# Fitting a minibinder to a tryptophan-lined face of a NifU protein

A tryptophan sits among tyrosines and phenylalanines on the helical face of a NifU family protein from a Chloroflexota bacterium, with a loop carrying a proline and a leucine nearby. This is the site for an 82-residue minibinder. All structures and outcomes here are computed, so experiments could tell a different story.

The target: MSDLPQYVPDESKSDYARMKGLVDFLSAYIEHYHGGWARLLEFDGKTVVVEMGGACVGCPLSLHTLRGWIEGTIRQFFPDIEKVVGVEASSPQPPSTEAGG

The starting binder: SSYLEEVFEEVVELFEEQGEPELAEEFSEKFRRMKEAGVPEEHVEIFFDMVRASIRFGIPAEFIKEFMEDMFEDIMEQARQQ

Structure prediction before any mutation:
Amino acid sequence: MSDLPQYVPDESKSDYARMKGLVDFLSAYIEHYHGGWARLLEFDGKTVVVEMGGACVGCPLSLHTLRGWIEGTIRQFFPDIEKVVGVEASSPQPPSTEAGG
Amino acid sequence: SSYLEEVFEEVVELFEEQGEPELAEEFSEKFRRMKEAGVPEEHVEIFFDMVRASIRFGIPAEFIKEFMEDMFEDIMEQARQQ
Repeated sequence: MSDLPQYVPDESKSDYARMKGLVDFLSAYIEHYHGGWARLLEFDGKTVVVEMGGACVGCPLSLHTLRGWIEGTIRQFFPDIEKVVGVEASSPQPPSTEAGG
Repeated sequence: SSYLEEVFEEVVELFEEQGEPELAEEFSEKFRRMKEAGVPEEHVEIFFDMVRASIRFGIPAEFIKEFMEDMFEDIMEQARQQ
């Protein structure tokens, strides 16, 4: 039985690192079970920009539903967030989890 | 007995451990309705996995409830479109 990743906030990390960690964990579940992905593009403490893309043919969940999940989760863990912006990727391939390359 | 039943029981236990028996009941009801509608097991597994992930993330119960509703609607709509 494979264990699911657990997200445990680490308050010793910067806000950016904590936000990136959250988005990466959300993306891992989306990538594994749905075929889509999400990644953090920008976070300045009040505005979060998340890029989303991908989907397999016949996948049952819409990107709209997944975007709502990501936004709601972010607001729950970062209650000072004022705005969450979702952008759609123009590329059909999922990005690697890379920091700058 | 089945793989789905094992994940189902795990999710129910997770909800109960978090003091959310009402969400366990809603989860169970949505599973029953998906079975009655003939939803493919692969899609039911996705529903289970995403709920399990949300609980493991520590996402608040009110949000999980809304997310389950949204996923359920997507899944049932796709089953209609076949």

The binder lays its third and fourth helices across that tryptophan, W69. Each design is compared with the parent, the best design up to that point.

## The two ends of the site

D74N, in the binder's fourth helix, scores below the parent. The aspartate touches target L61 and hydrogen-bonds to the side chains of S62 and T65 and the backbone of S62. Asparagine keeps the side-chain bonds but loses the backbone bond and L61. The spot probably suits a carboxylate, whose two oxygens can both accept hydrogen bonds.

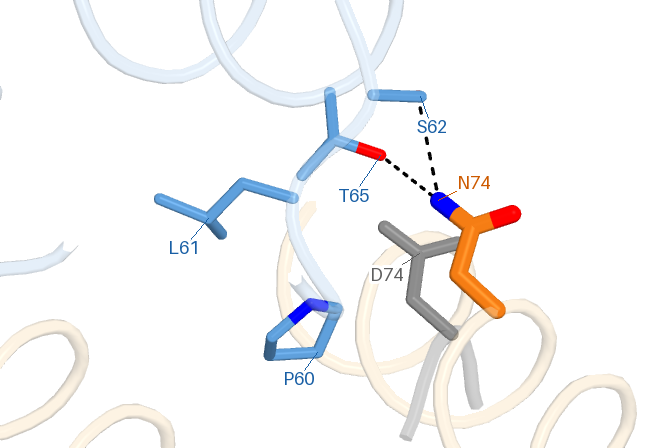
D74N beside target L61, S62 and T65, with the old side chain gray, the new one orange and the target blue. Throughout, dashed lines are the polar contacts of just the one model drawn; some don't hold up in repeat predictions, and the text doesn't count them.

I59L, in the loop between the binder's two contact helices, scores above the parent and is kept. Isoleucine touches target T73, while leucine reaches Q76 as well, perhaps because it branches farther from the backbone. Elsewhere, binder I46 meets target Y33, binder D49 hydrogen-bonds to the same tyrosine, and binder F57 reaches target F77.

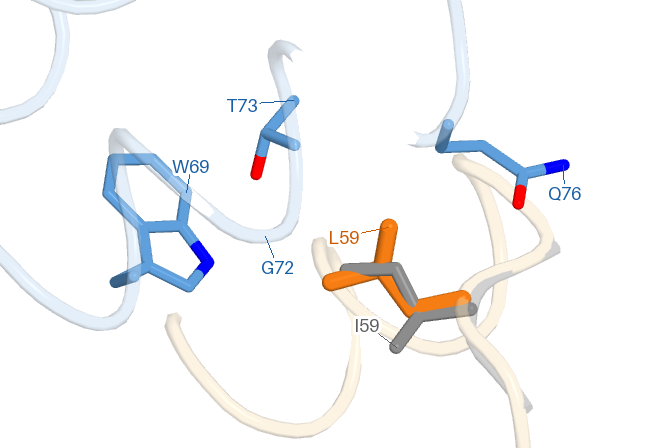
I59L near target T73 and Q76, with the old binder laid onto the new pose.

## The third helix and the aromatic patch

With A53L, the design scores level with the parent, which stays. Alanine touches target Y29, and leucine adds W69. However, binder F57 loses W69 and binder D49 no longer rests against target Y33, so the extra bulk may merely trade contacts.

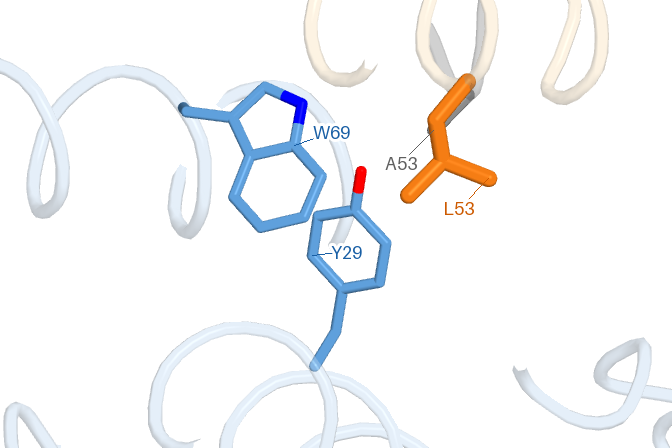
A53L with target Y29 and W69.

M50I scores below the parent. Both side chains lie against target W69, and the only contact lost is between binder D70 and target T65. That explains little, though flexible methionine may fit the tryptophan more easily than branched isoleucine.

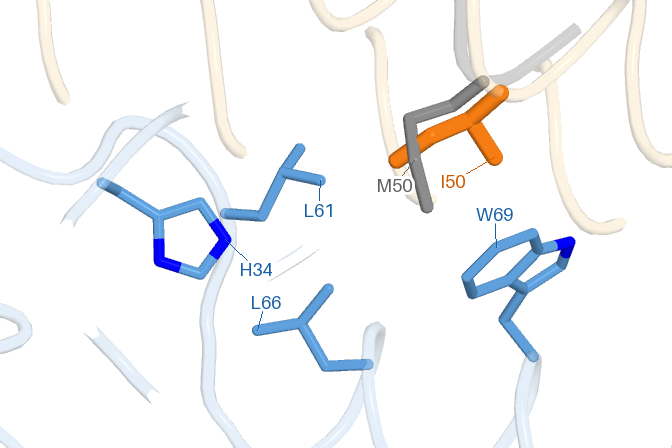
M50I among target H34, L61, L66 and W69.

Together, D49I, F57K, G58Q and L59S score below the parent. Isoleucine gives up the hydrogen bond to target Y33, while glutamine keeps glycine's backbone bond to target Q76. Lysine bonds to target T73 and Q76 but leaves F25 and L26, and serine swaps leucine's packing for a bond to Q76. The new polar contacts may not repay the lost hydrophobic ones, but no single change can be blamed.

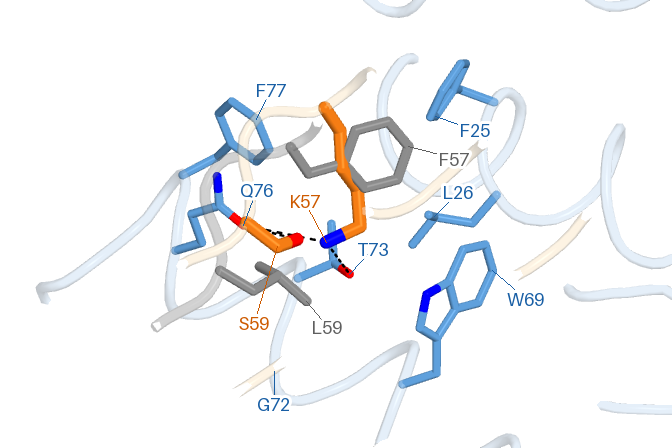
F57K and L59S near target F25, L26, T73 and Q76.

## Around the target's P60 and L61

The combination of I46V, D49N, D70N and Q78I also scores below the parent. Valine touches target H34 in place of Y33, P60 and L61. Binder N49 bonds to the backbone of target Y33, and binder N70 lets go of target T65. Binder I78 finds target L61 but loses glutamine's hold on C59 and P60. A looser grip on the target loop is a plausible cause.

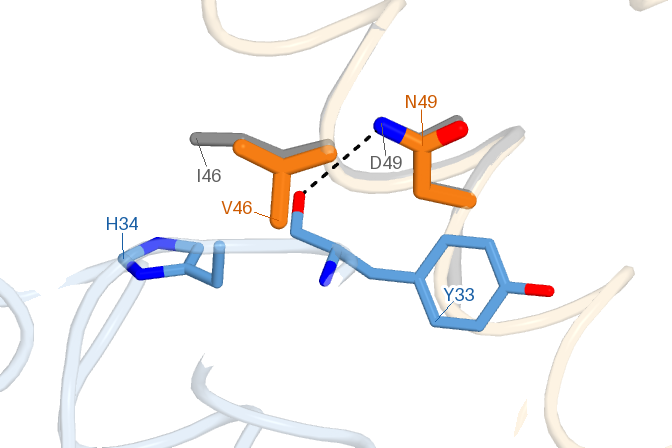
I46V and D49N by target Y33 and H34, with the old binder laid onto the new pose.

M71Y, in the fourth helix, scores below the parent. Methionine touches target L61, and tyrosine adds P60 and T65. Meanwhile, binder I46 loses target P60 and L61, and binder D70 loses target T65, suggesting that the ring crowds out its neighbors.

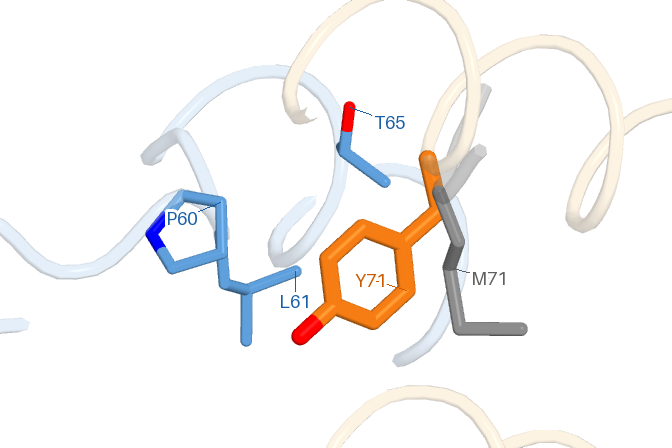
M71Y with target P60, L61 and T65.

A design carrying I46S, F63V, D74Y and I75L scores far below the parent. Binder S46 and L75 retain only target P60, both losing L61. Valine at 63 leaves target G68 and W69 and just grazes G72. Tyrosine at 74 lies along the target loop but makes none of aspartate's hydrogen bonds. Packing and polar anchoring suffer together, which may explain the size of the drop.

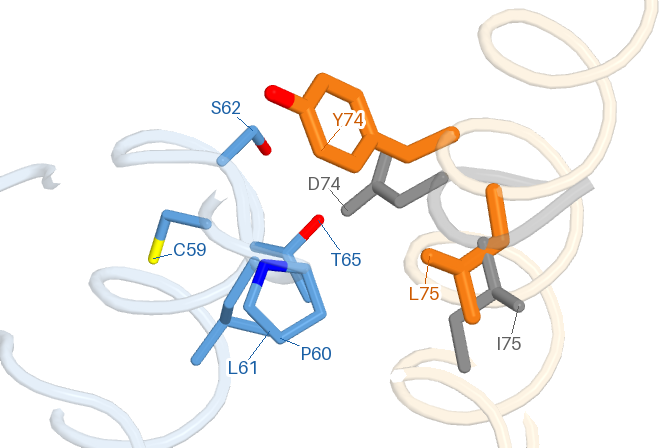
D74Y and I75L beside target P60, L61, S62 and T65.

D49H, P60K, D70A and Q78F together score above the parent, and all four carry forward. Histidine stays against target Y33, without aspartate's hydrogen bond in this model. Binder K60 makes a backbone hydrogen bond to target Q76, which the proline only brushed, and alanine lightens the contact with target T65.

Binder F78 gives up glutamine's bond to the backbone of target C59 but covers target G58, C59 and P60. A flat ring should suit that stretch, and lysine has a backbone NH that proline lacks, though the gain belongs to the set as a whole.

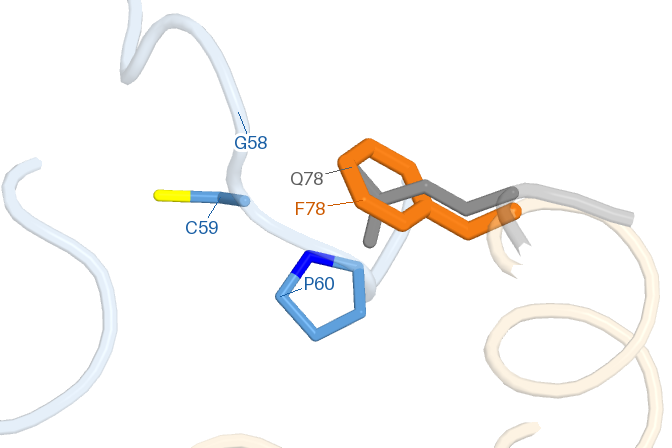
Q78F with target G58, C59 and P60.

## The connecting loop and its flanking helices

I46M, G58T, L59N and F67W, made together, score far below the parent. Methionine keeps target P60 and L61 and adds H34. Threonine touches target Q76 without glycine's backbone bond, asparagine leaves T73 and Q76, and tryptophan keeps W69 but loses T65. Binder K60 also loses its bond to target Q76, so the binder loop's weakened attachment is a likely contributor.

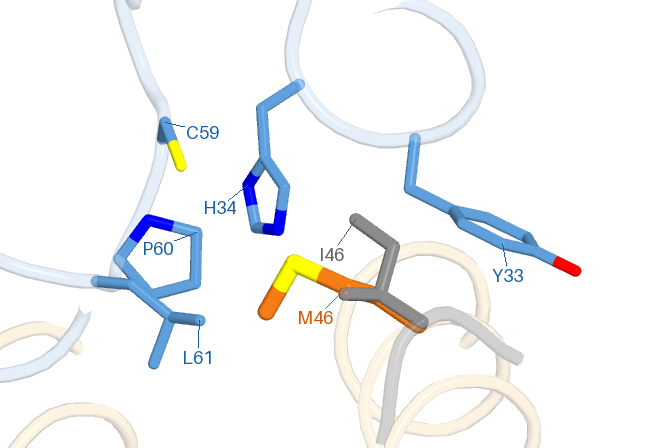
I46M near target H34, P60 and L61.

F57L, at the end of the third helix, scores above the parent and takes its place. Phenylalanine touches target F25, L26, Y29 and W69, whereas leucine keeps F25 and turns to Y7 and F77. Binder I46 regains target Y33, although binder G58 loses its backbone bond to target Q76. The smaller, still hydrophobic side chain may nestle more easily among these rings.

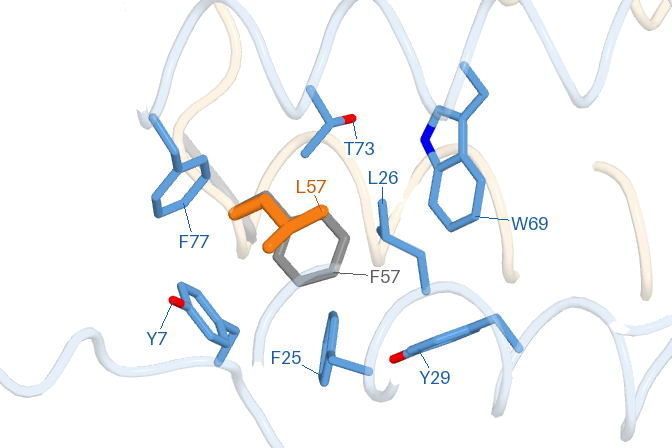
F57L among target Y7, F25, L26, Y29, W69 and F77.

## Near target Y33, and away from the interface

I46E scores below the parent. Isoleucine bridges target Y33, P60 and L61, but glutamate touches only H34, and binder D74 and I75 lose target L61 too. A charged group seems a poor fit for this hydrophobic cluster.

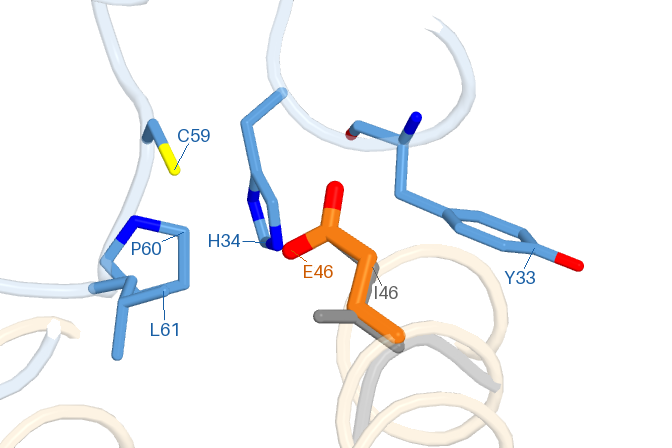
I46E near target Y33, H34, P60 and L61.

E62D, in the fourth helix, scores about even with the parent and is not kept. Neither acid has a steady contact with the target, and the charge stays the same.

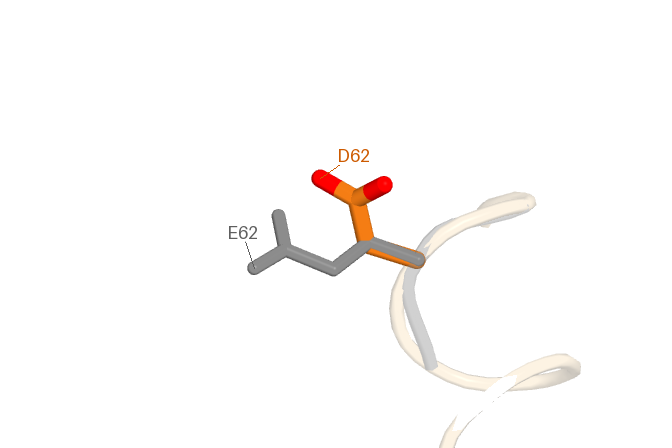
E62D, with no target residue close enough to draw.

Combining Y3P, E13R, E26L and I46N gives a design that scores below the parent. The first three new residues, in the binder's first two helices, have no steady target contact, though the old tyrosine grazed target M1. Asparagine touches target Y33 and bonds to its backbone but abandons P60 and L61. Binder D74 and I75 again lose target L61. The echo of I46E points to position 46, though the other changes could affect the fold.

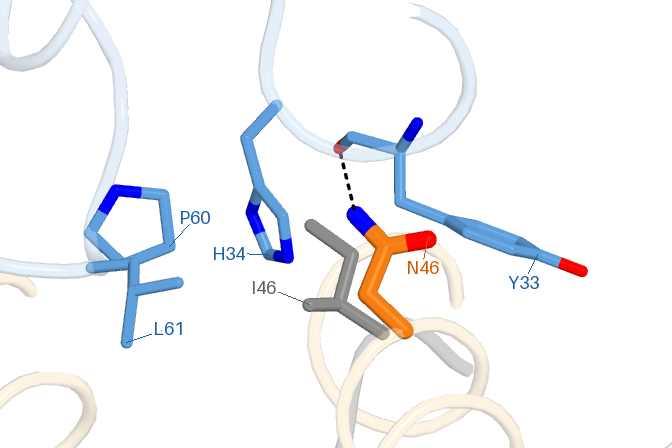
I46N near target Y33, H34, P60 and L61.

S28T scores much like the parent, which remains in place. Neither side chain engages the target from this spot in the binder's second helix.

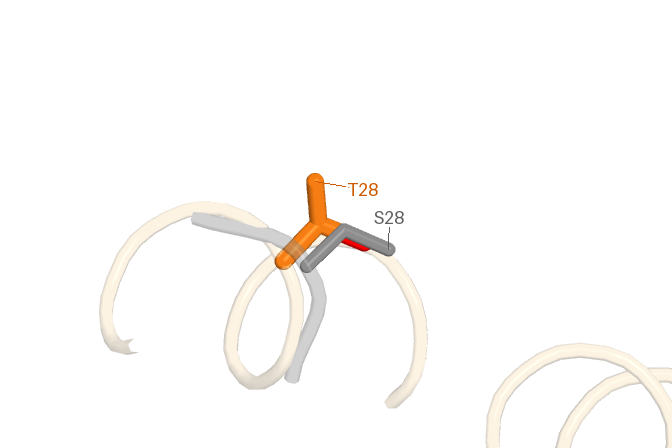
S28T, with no target residue in drawing range.

For H49N, the design scores on a par with the parent, so histidine stays. In this comparison both residues rest against target Y33 and hydrogen-bond to it, suggesting that either can do the job. Binder F63 picks up target G68 to no evident benefit.

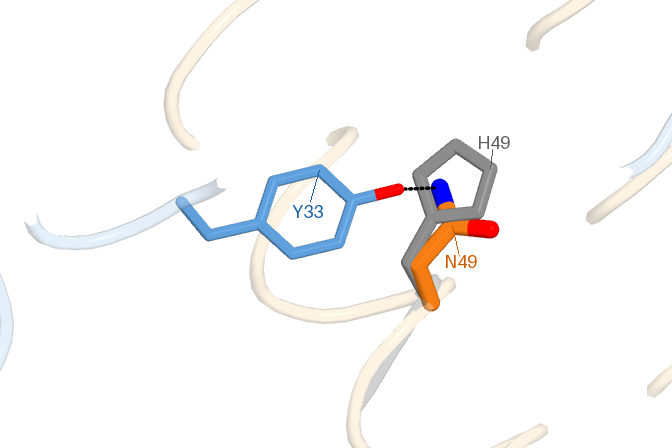
H49N beside target Y33.

## What the target wants

The best design carries D49H, F57L, I59L, P60K, D70A and Q78F. It scores far above the start, and its interface is predicted with confidence.

Its sequence: SSYLEEVFEEVVELFEEQGEPELAEEFSEKFRRMKEAGVPEEHVEIFFHMVRASIRLGLKAEFIKEFMEAMFEDIMEFARQQ

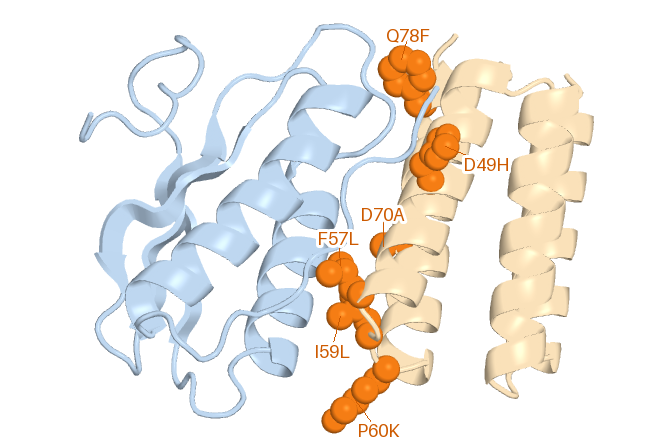
The final complex, with the target pale blue, the binder pale orange and side chains that differ from the start as orange spheres.

The predictions favor hydrophobic cover for the target's helical face. Binder M50, F63 and F67 surround target W69, with a hydrogen bond from binder S54. Leucine suits binder position 57, against target Y7, F25 and F77, and position 59, against target T73 and Q76. Histidine and asparagine serve equally at binder position 49, next to target Y33.

At the target's P60 and L61, the models favor a cluster of binder I46, M71 and I75, with aspartate at 74 bonding to target S62 and T65. Binder F78 on that loop and K60 at target Q76 belong to the best design, though neither is tested alone.

The predictions argue against charge at binder position 46, isoleucine at 50, tyrosine at 71 and losing the carboxylate at 74. Polar residues at 46, 57 or 59 also appear in lower-scoring combinations. Above all, an added contact seems to be worth little when it costs the neighbors theirs.